# Designing an antibody Fv against a bacterial RES domain-containing protein

The target is a bacterial RES domain-containing protein.

Target sequence: MTHEHLHVYEVRPRKDKRGVDLISDALPFGRLWYAGADAVANAIGYAEHRSRSHDAVIRVFDESSNVIETHEHKGDFKEW

Starting Fv, with VH and VL each numbered sequentially: VH: QVQLQESGPGLVKPSETLSLTCTVSGFSIDDHRGHWVRQAPGKGLEWLGVIGYEDDTDYNTPFTSRLTISVDTSKNQFSLKLSSVTAADTAVYYCARSLNLTLDHWGQGTLVTVSS VL: EIVLTQSPDFQSVTPKEKVTITCRASQSVEYDLHWYQQKPDQSPKLLIKHDDELESGIPSRFSGSGSGTDFTLTINSLEAEDAATYYCQQTDSEQWTFGQGTKLEIK

Predicted structure:
């Protein structure tokens, strides 16, 4: 019996100012990045879709590493 | 503008090591992932492996004993070494980058023939 | 390993007709199924990402659909320039795999 675990995502501004990184052990290779005006929203949306069958938390950071948004959800169709 | 260019010998002898370099411009390897994909003549695409952040690599399972992917960030290059080649390794070799899990830019490919 | 099986392997098609290519995954690949086009003697080109998102610059006659294990690439009104081989690809795991390819030729 395998227990589901919480998927944790971080959304952090890139040093090059071109967008954000999405960072998580739940991602293949651990890291993706997003650019453009909708970069944060797109990073959050992908994380929510990928982890929709798991409990997840997504923390968005500013350039000073302060958390400025927290998004949480419970996994769909989860049974205990 | 994002560009990738494969370079290396087009002919390699059996049992030797196939060695290729991908030179990239318009993006930093540190911020993306570099991939190698090959295509034997008349066949489909075969993913070989990836190198990414902090030189982390993942290889397609059949190649784990023969394949090394490395990066030289000072030259903005990443490289492929495939040891102990046979005629089955004859293919067009592509380098490509990924952003958001897709191979959105590819090199033009280079044919490597394994032959005596 | 996640195996992707495309159908058909080959199709001869008439311009202006609707073409459908399928990709079946051996397990769910949640939001991580992509499609590539490869014309003769060219590098592959990304068409559709994340099941159904059209890549910038790709004509709207191309569309993707499906979920879970069953996915479809559709060309709604085939053009002669669409003669190519089409590949699905999954990125749900760190072992990326392609389908075997579907070759389209124009009648």

All structures and binding effects described here are computed predictions, not laboratory measurements.

## The target's F29 loop and nearby Y46 and R50

Round 1. What does VH R33K + VL D32N do to the starting design?

Prediction: Predicted affinity falls sharply, and the starting design remains the baseline. There, VH R33 hydrogen-bonds to the backbone of target F29 and R31 and rests against F29, while VL D32 hydrogen-bonds to target Y46 and forms a salt bridge with target R50. The variant cannot be placed reliably, so its contacts are unknown. Lysine lacks arginine's flat array of hydrogen-bond donors, and asparagine lacks aspartate's charge; either loss could matter.

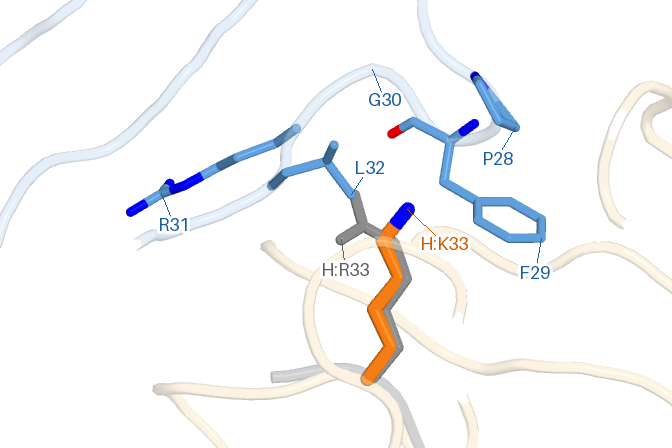
VH R33K is overlaid on the earlier pose near target F29 and R31, with the old side chain gray, the new one orange and target residues blue. These views use one predicted model apiece and draw its polar contacts as dashes; the text counts only contacts that most of the models share.

Round 2. How does VH D58H + VH L99G compare with the baseline?

Prediction: The pair is predicted to boost binding and becomes the baseline. VH H58 touches target F29, as the aspartate does, while VH G99 gives up leucine's contact with target W33. VH Y53 now meets W33, and VH W47 joins the residues around F29. A histidine ring plausibly suits phenylalanine better than a carboxylate does, but neither mutation is tested alone.

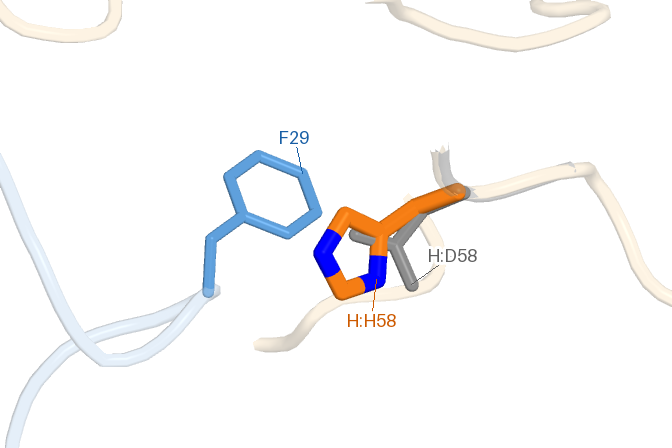
VH D58H is shown beside target F29, with the old binder overlaid on the new pose.

Round 3. What follows from VH N100D + VL D92N + VL S93T?

Prediction: Predicted affinity rises, and all three mutations are carried forward. VH residue 100 shifts from target Y34 to target Y46, making a backbone hydrogen bond there. VL N92 loses the salt bridge to target R50, and VL T93, like serine, only grazes target P28. Elsewhere, VL E30 gains a hydrogen bond to target H54, VL S28 reaches target W80, and VL Y31 leaves target Y46 and H49. This rearrangement may explain the gain, which cannot be assigned to any one mutation.

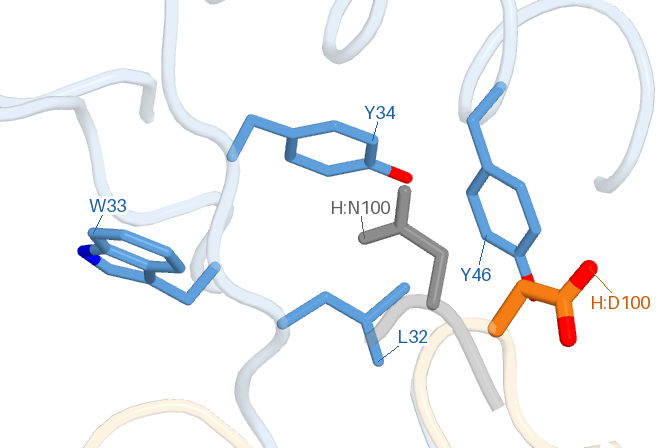
VH N100D is shown with target L32, W33, Y34 and Y46.

Round 4. What is the effect of VH R33Q?

Prediction: It is predicted to diminish binding, so the baseline stands. VH Q33 only brushes the target, losing arginine's hydrogen bonds to the backbone of target F29 and R31. VL E94 also loses its bond to the F29 backbone, although VH D100 gains one to target Y34. Glutamine can donate hydrogen bonds, but probably lacks the reach and geometry needed here.

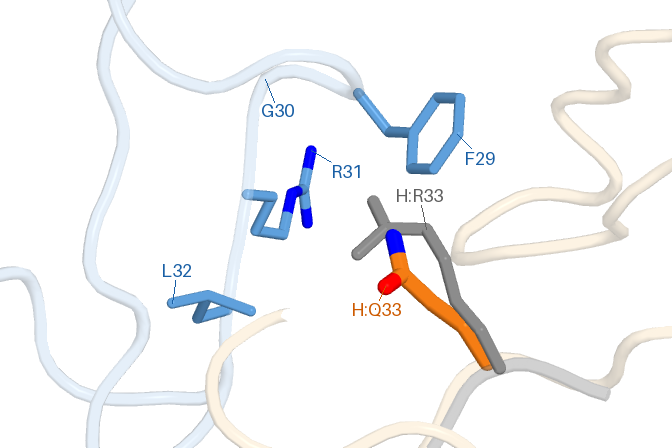
VH R33Q is shown with target F29, G30, R31 and L32.

## CDR-H3, CDR-L1 and the target's R52 loop

Round 5. How does the design respond to VH G99N + VH L101R + VL Y31L?

Prediction: Predicted affinity falls steeply, and the baseline is kept. In the baseline, VH L101 nestles against target P28 and L32, VH G99 hardly reaches the target, and VL Y31 lies against target R52 and W80 while hydrogen-bonding to target K78. No dependable pose emerges for the variant. A charged arginine facing the nonpolar P28 and L32 patch is a likely cause, though the other mutations may contribute.

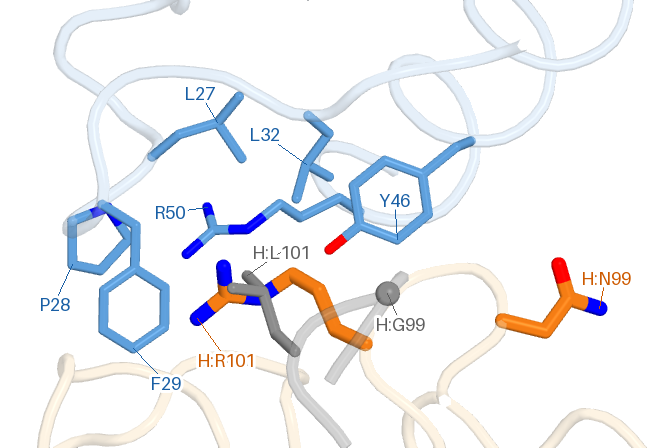
VH L101R + VH G99N is shown with target residues including P28, L32 and Y46.

Round 6. What happens with VL Y31E?

Prediction: Predicted affinity is essentially unchanged, and the baseline keeps tyrosine. Glutamate still touches target R52, but trades the contacts with target K78 and W80 for a hydrogen bond to target S53. VL H50 and VL D52 gain polar contacts with R52, while VL E94 loses its bond to target F29. The gains and losses appear to cancel.

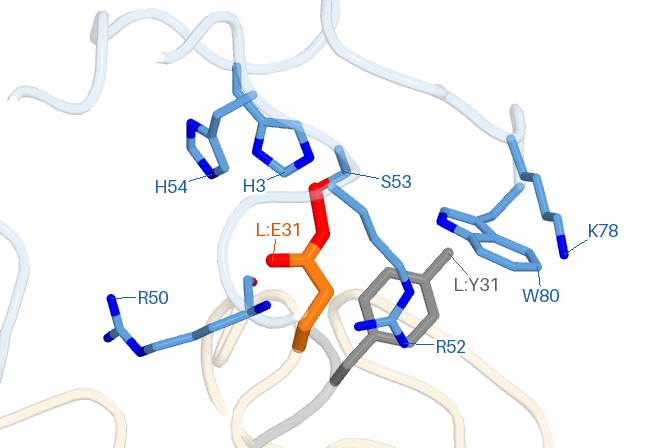
VL Y31E is shown with target residues including R52, S53, K78 and W80.

Round 7. How does VL E30W + VL Y31D fare?

Prediction: The pair is predicted to diminish binding and is dropped. VL W30 spreads across target H7, R50, H54 and W80 but lacks glutamate's hydrogen bond to H54. VL D31 forms a salt bridge with target R52. Across the interface, VH R33 and VL E94 both lose their bonds to the backbone of target F29. The added local contact seems not to repay these lost hydrogen bonds.

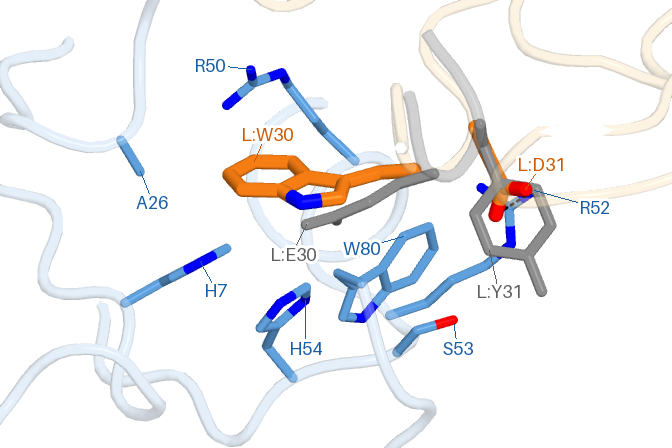
VL E30W + VL Y31D is shown with target residues including H7, R52, H54 and W80.

## The pocket around target F29

Round 8. What does VH R33N + VL E94M do?

Prediction: Predicted affinity falls far below the baseline, which stays. VH N33 scarcely reaches target F29 and loses arginine's bonds to the target backbone. VL M94 still covers target P28 and F29, but without glutamate's hydrogen bond. New contacts form with target R31 and R52, yet losing polar anchors from both chains probably outweighs them.

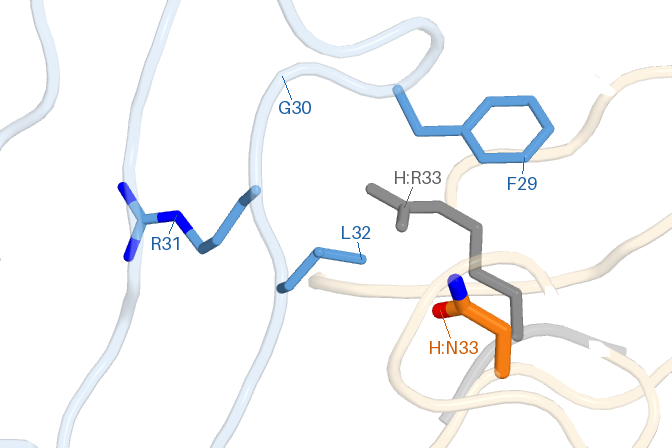
VH R33N is shown with target F29, G30, R31 and L32.

Round 9. What is the effect of VH H58G?

Prediction: This mutation is predicted to diminish binding, so histidine stays. Glycine has no side chain to replace the ring's contact with target F29, and no other contact changes. VH H58 therefore appears to be a useful wall of the pocket.

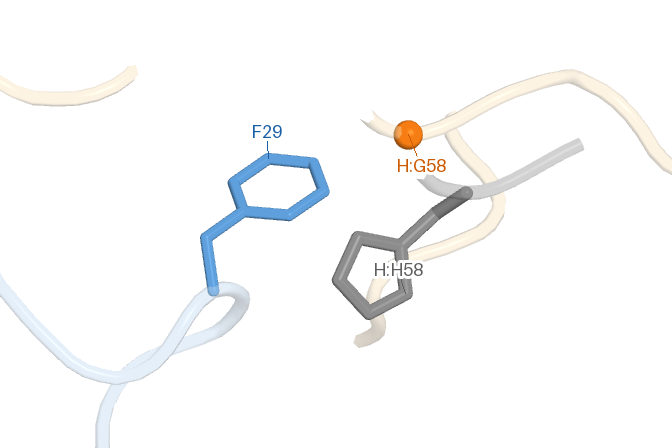
VH H58G is shown beside target F29.

## Target Y34, Y46 and the surrounding rim

Round 10. How does VH G99Y compare with the baseline?

Prediction: Predicted affinity rises, making this the new baseline. Where glycine only skims target L32, tyrosine lies against target Y34. VH D100 gains a hydrogen bond to Y34 and VH L101 meets target Y46, although VH Y53 leaves target R31 and VL H50 no longer rests on Y46. The ring probably adds aromatic contact and helps seat CDR-H3.

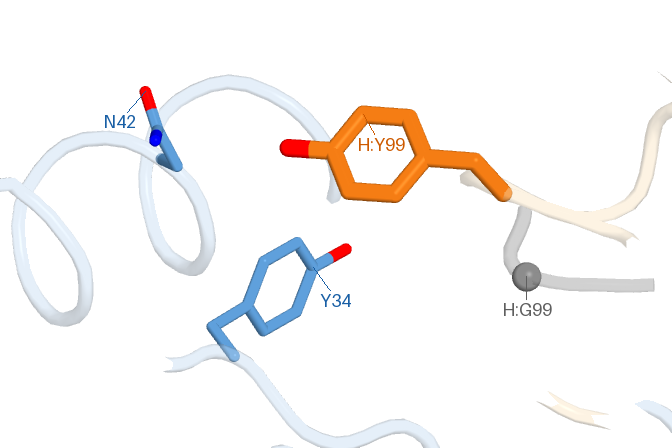
VH G99Y is shown with target Y34 and N42.

Round 11. What follows from VH Y99L + VL Y31Q?

Prediction: Together they are predicted to diminish binding, and both tyrosines stay. VH L99 loses target Y34 and only grazes target L32 and W33. VL Q31 exchanges contact with target R52 for a hydrogen bond to target S53. The contacts that VH D100 and VH L101 gain in round 10 also disappear. Since VL position 31 tolerates the similarly sized glutamate, removing the VH ring is the likelier cause.

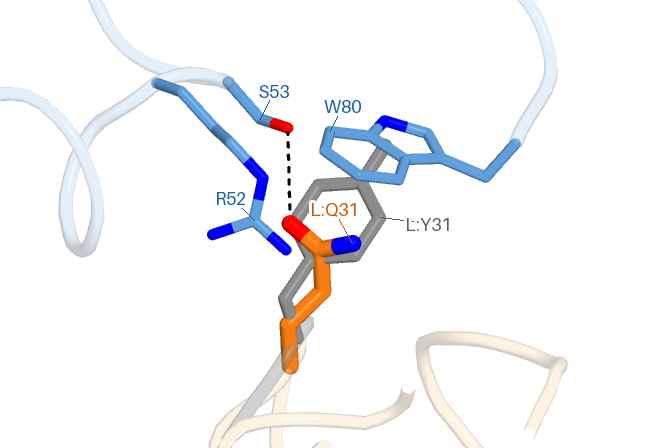
VL Y31Q is shown with target R52, S53 and W80.

Round 12. What happens with VH D30A?

Prediction: Predicted affinity holds about level, and the mutation is not adopted. Alanine removes a negative charge near target D16, keeps the backbone hydrogen bond to target R14 and adds one to target W33. This position seems to work mainly through backbone contacts, with the charge repulsion costing little.

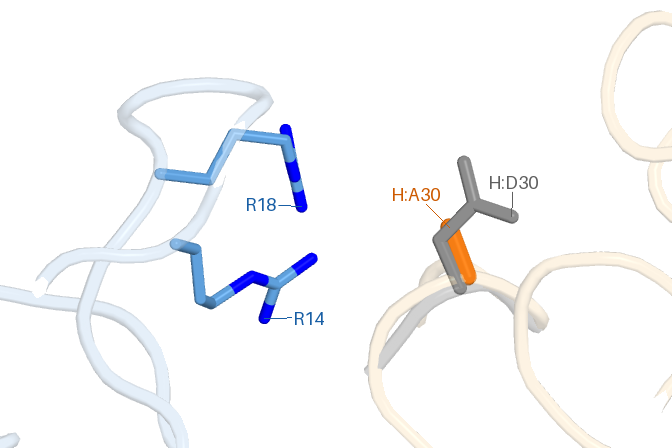
VH D30A is shown with target R14 and R18.

Round 13. How does the design respond to VL D52E?

Prediction: Predicted affinity falls, so aspartate stays. Both residues make only glancing contact with target R52, so the local contacts do not explain the result. Farther away, VH L101 loses target Y46 and VL E94 loses its bond to target F29, while VH D31 and VH E54 gain polar contacts. The effect may be indirect.

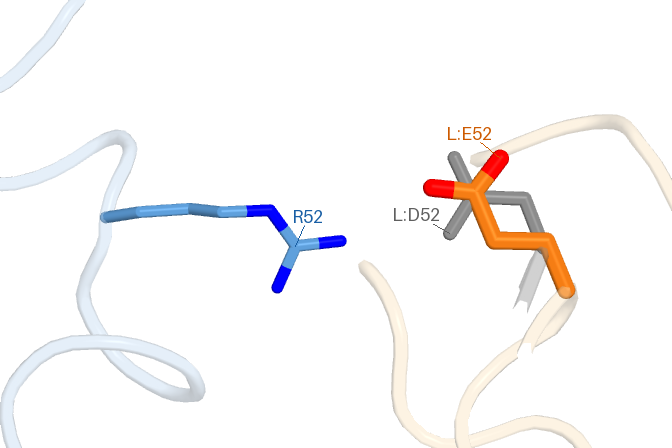
VL D52E is shown beside target R52.

Round 14. What does VH D100N do?

Prediction: Restoring the starting asparagine is predicted to boost binding, and it enters the baseline. VH N100 keeps the hydrogen bond to target Y34 and the contact with target Y46, and adds a backbone hydrogen bond to Y46. VL H50 now also touches and hydrogen-bonds to Y46. A neutral amide may be easier to bury between these tyrosines than a carboxylate. The gain in round 3 may thus come from its VL mutations, although the neighboring VH residue 99 differs between the two rounds.

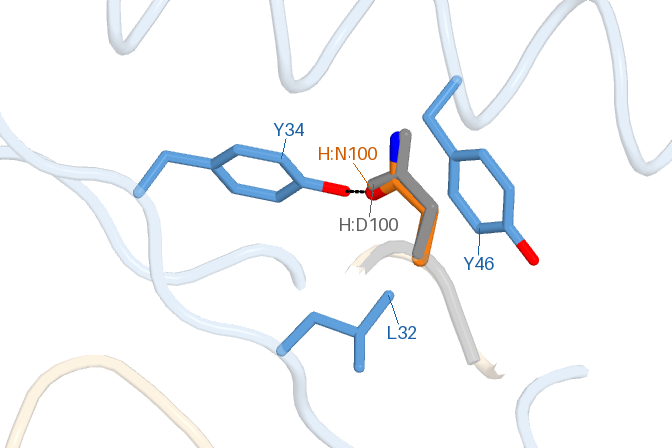
VH D100N is shown with target L32, Y34 and Y46.

Round 15. How does VH N100W + VL E94I fare?

Prediction: The pair is predicted to diminish binding greatly and is set aside. VH W100 still touches target Y34 and Y46, and VL I94 still touches target P28 and F29, but the hydrogen bonds at both positions vanish. So does the bond from VL H50 to Y46. Hydrophobic contact apparently cannot replace these bonds, though each mutation's share is unknown.

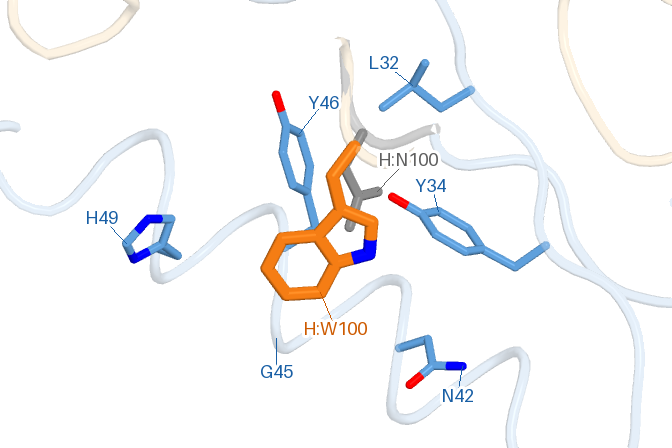
VH N100W is shown with target residues including Y34, N42, Y46 and H49.

Round 16. What is the effect of VH Y99W + VL E30I?

Prediction: Predicted affinity falls, leaving the baseline in place. VH W99 maintains contact with target Y34, while VL I30 gives up the hydrogen bond to target H54 and meets target F77 instead. VH N100 and VL H50 both lose hydrogen bonds to target Y46. The cause could be the missing H54 bond, a larger ring disturbing CDR-H3, or both.

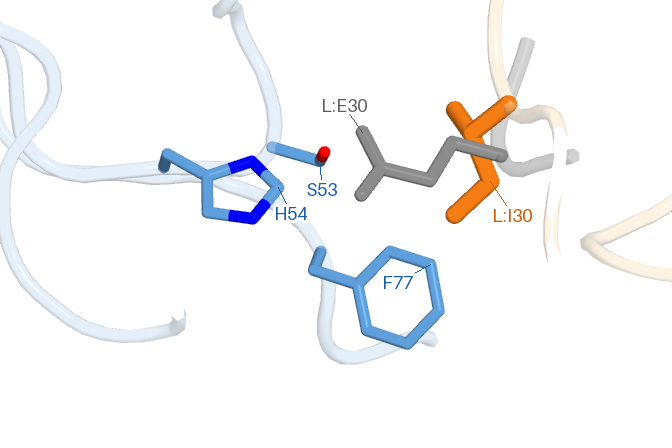
VL E30I is shown with target S53, H54 and F77.

## Charged residues across the interface

Round 17. What follows from VH R33V + VH E54I + VL D32R?

Prediction: Predicted affinity falls by a wide margin, and the baseline stands. The variant has no trustworthy pose, so any explanation rests on the baseline's contacts. Valine cannot reproduce the hydrogen bonds from VH R33 to the target backbone, and isoleucine cannot form the salt bridge from VH E54 to target K15. VL D32R replaces the acidic partner of target R50 with a like charge. Any of these could contribute.

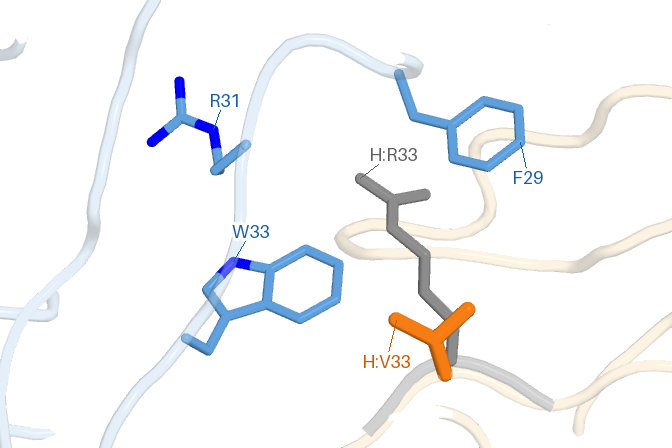
VH R33V is overlaid on the earlier pose near target F29, R31 and W33.

## The whole interface

The best design is the baseline from round 14, which differs from the start by VH D58H + VH L99Y + VL D92N + VL S93T. Its predicted affinity is far higher than the starting design's, and its interface is modeled with confidence.

Final Fv: VH: QVQLQESGPGLVKPSETLSLTCTVSGFSIDDHRGHWVRQAPGKGLEWLGVIGYEDDTHYNTPFTSRLTISVDTSKNQFSLKLSSVTAADTAVYYCARSYNLTLDHWGQGTLVTVSS VL: EIVLTQSPDFQSVTPKEKVTITCRASQSVEYDLHWYQQKPDQSPKLLIKHDDELESGIPSRFSGSGSGTDFTLTINSLEAEDAATYYCQQTNTEQWTFGQGTKLEIK

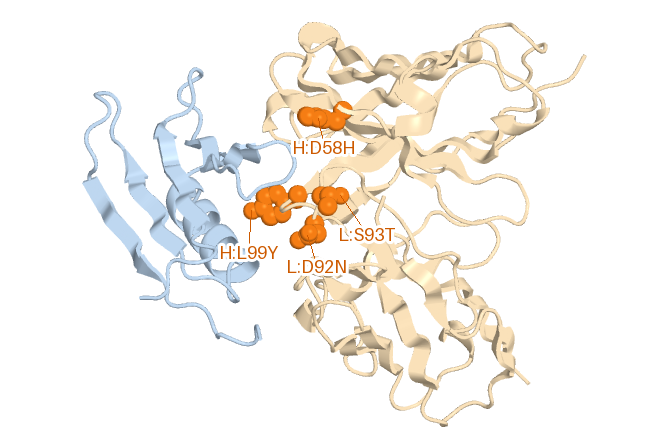
The final complex shows the target in pale blue and the binder in pale orange, with side chains that differ from the start as orange spheres.

The predictions favor a largely aromatic and nonpolar pocket for target F29, built from VH W47, V50 and H58 and VL W96, with VH R33 and VL E94 hydrogen-bonding to the target backbone. Around target Y34 and Y46, they favor tyrosine at VH 99 and a neutral amide at VH 100, supported by nonpolar VH L101 and by VL H50. Single mutations support the choices at VH 33, 58, 99 and 100; the others rest on contacts or combined mutations.

Around this core, the favored design pairs acidic side chains with basic or polar partners: VH D31 with target R14 and R18, VH E54 with target K15, VL D32 with target R50, and VL E30 with target H54. There is some freedom at VH 30, which accepts alanine, and at VL 31, which accepts glutamate.

The predictions disfavor replacing VH R33, stripping the side chain from VH 58 or 99, and lengthening VL D52. Less directly, they argue against positive charge at VH 101 or VL 32, and against trading the hydrogen-bonding side chains at VH 100, VL 30 and VL 94 for hydrophobic bulk.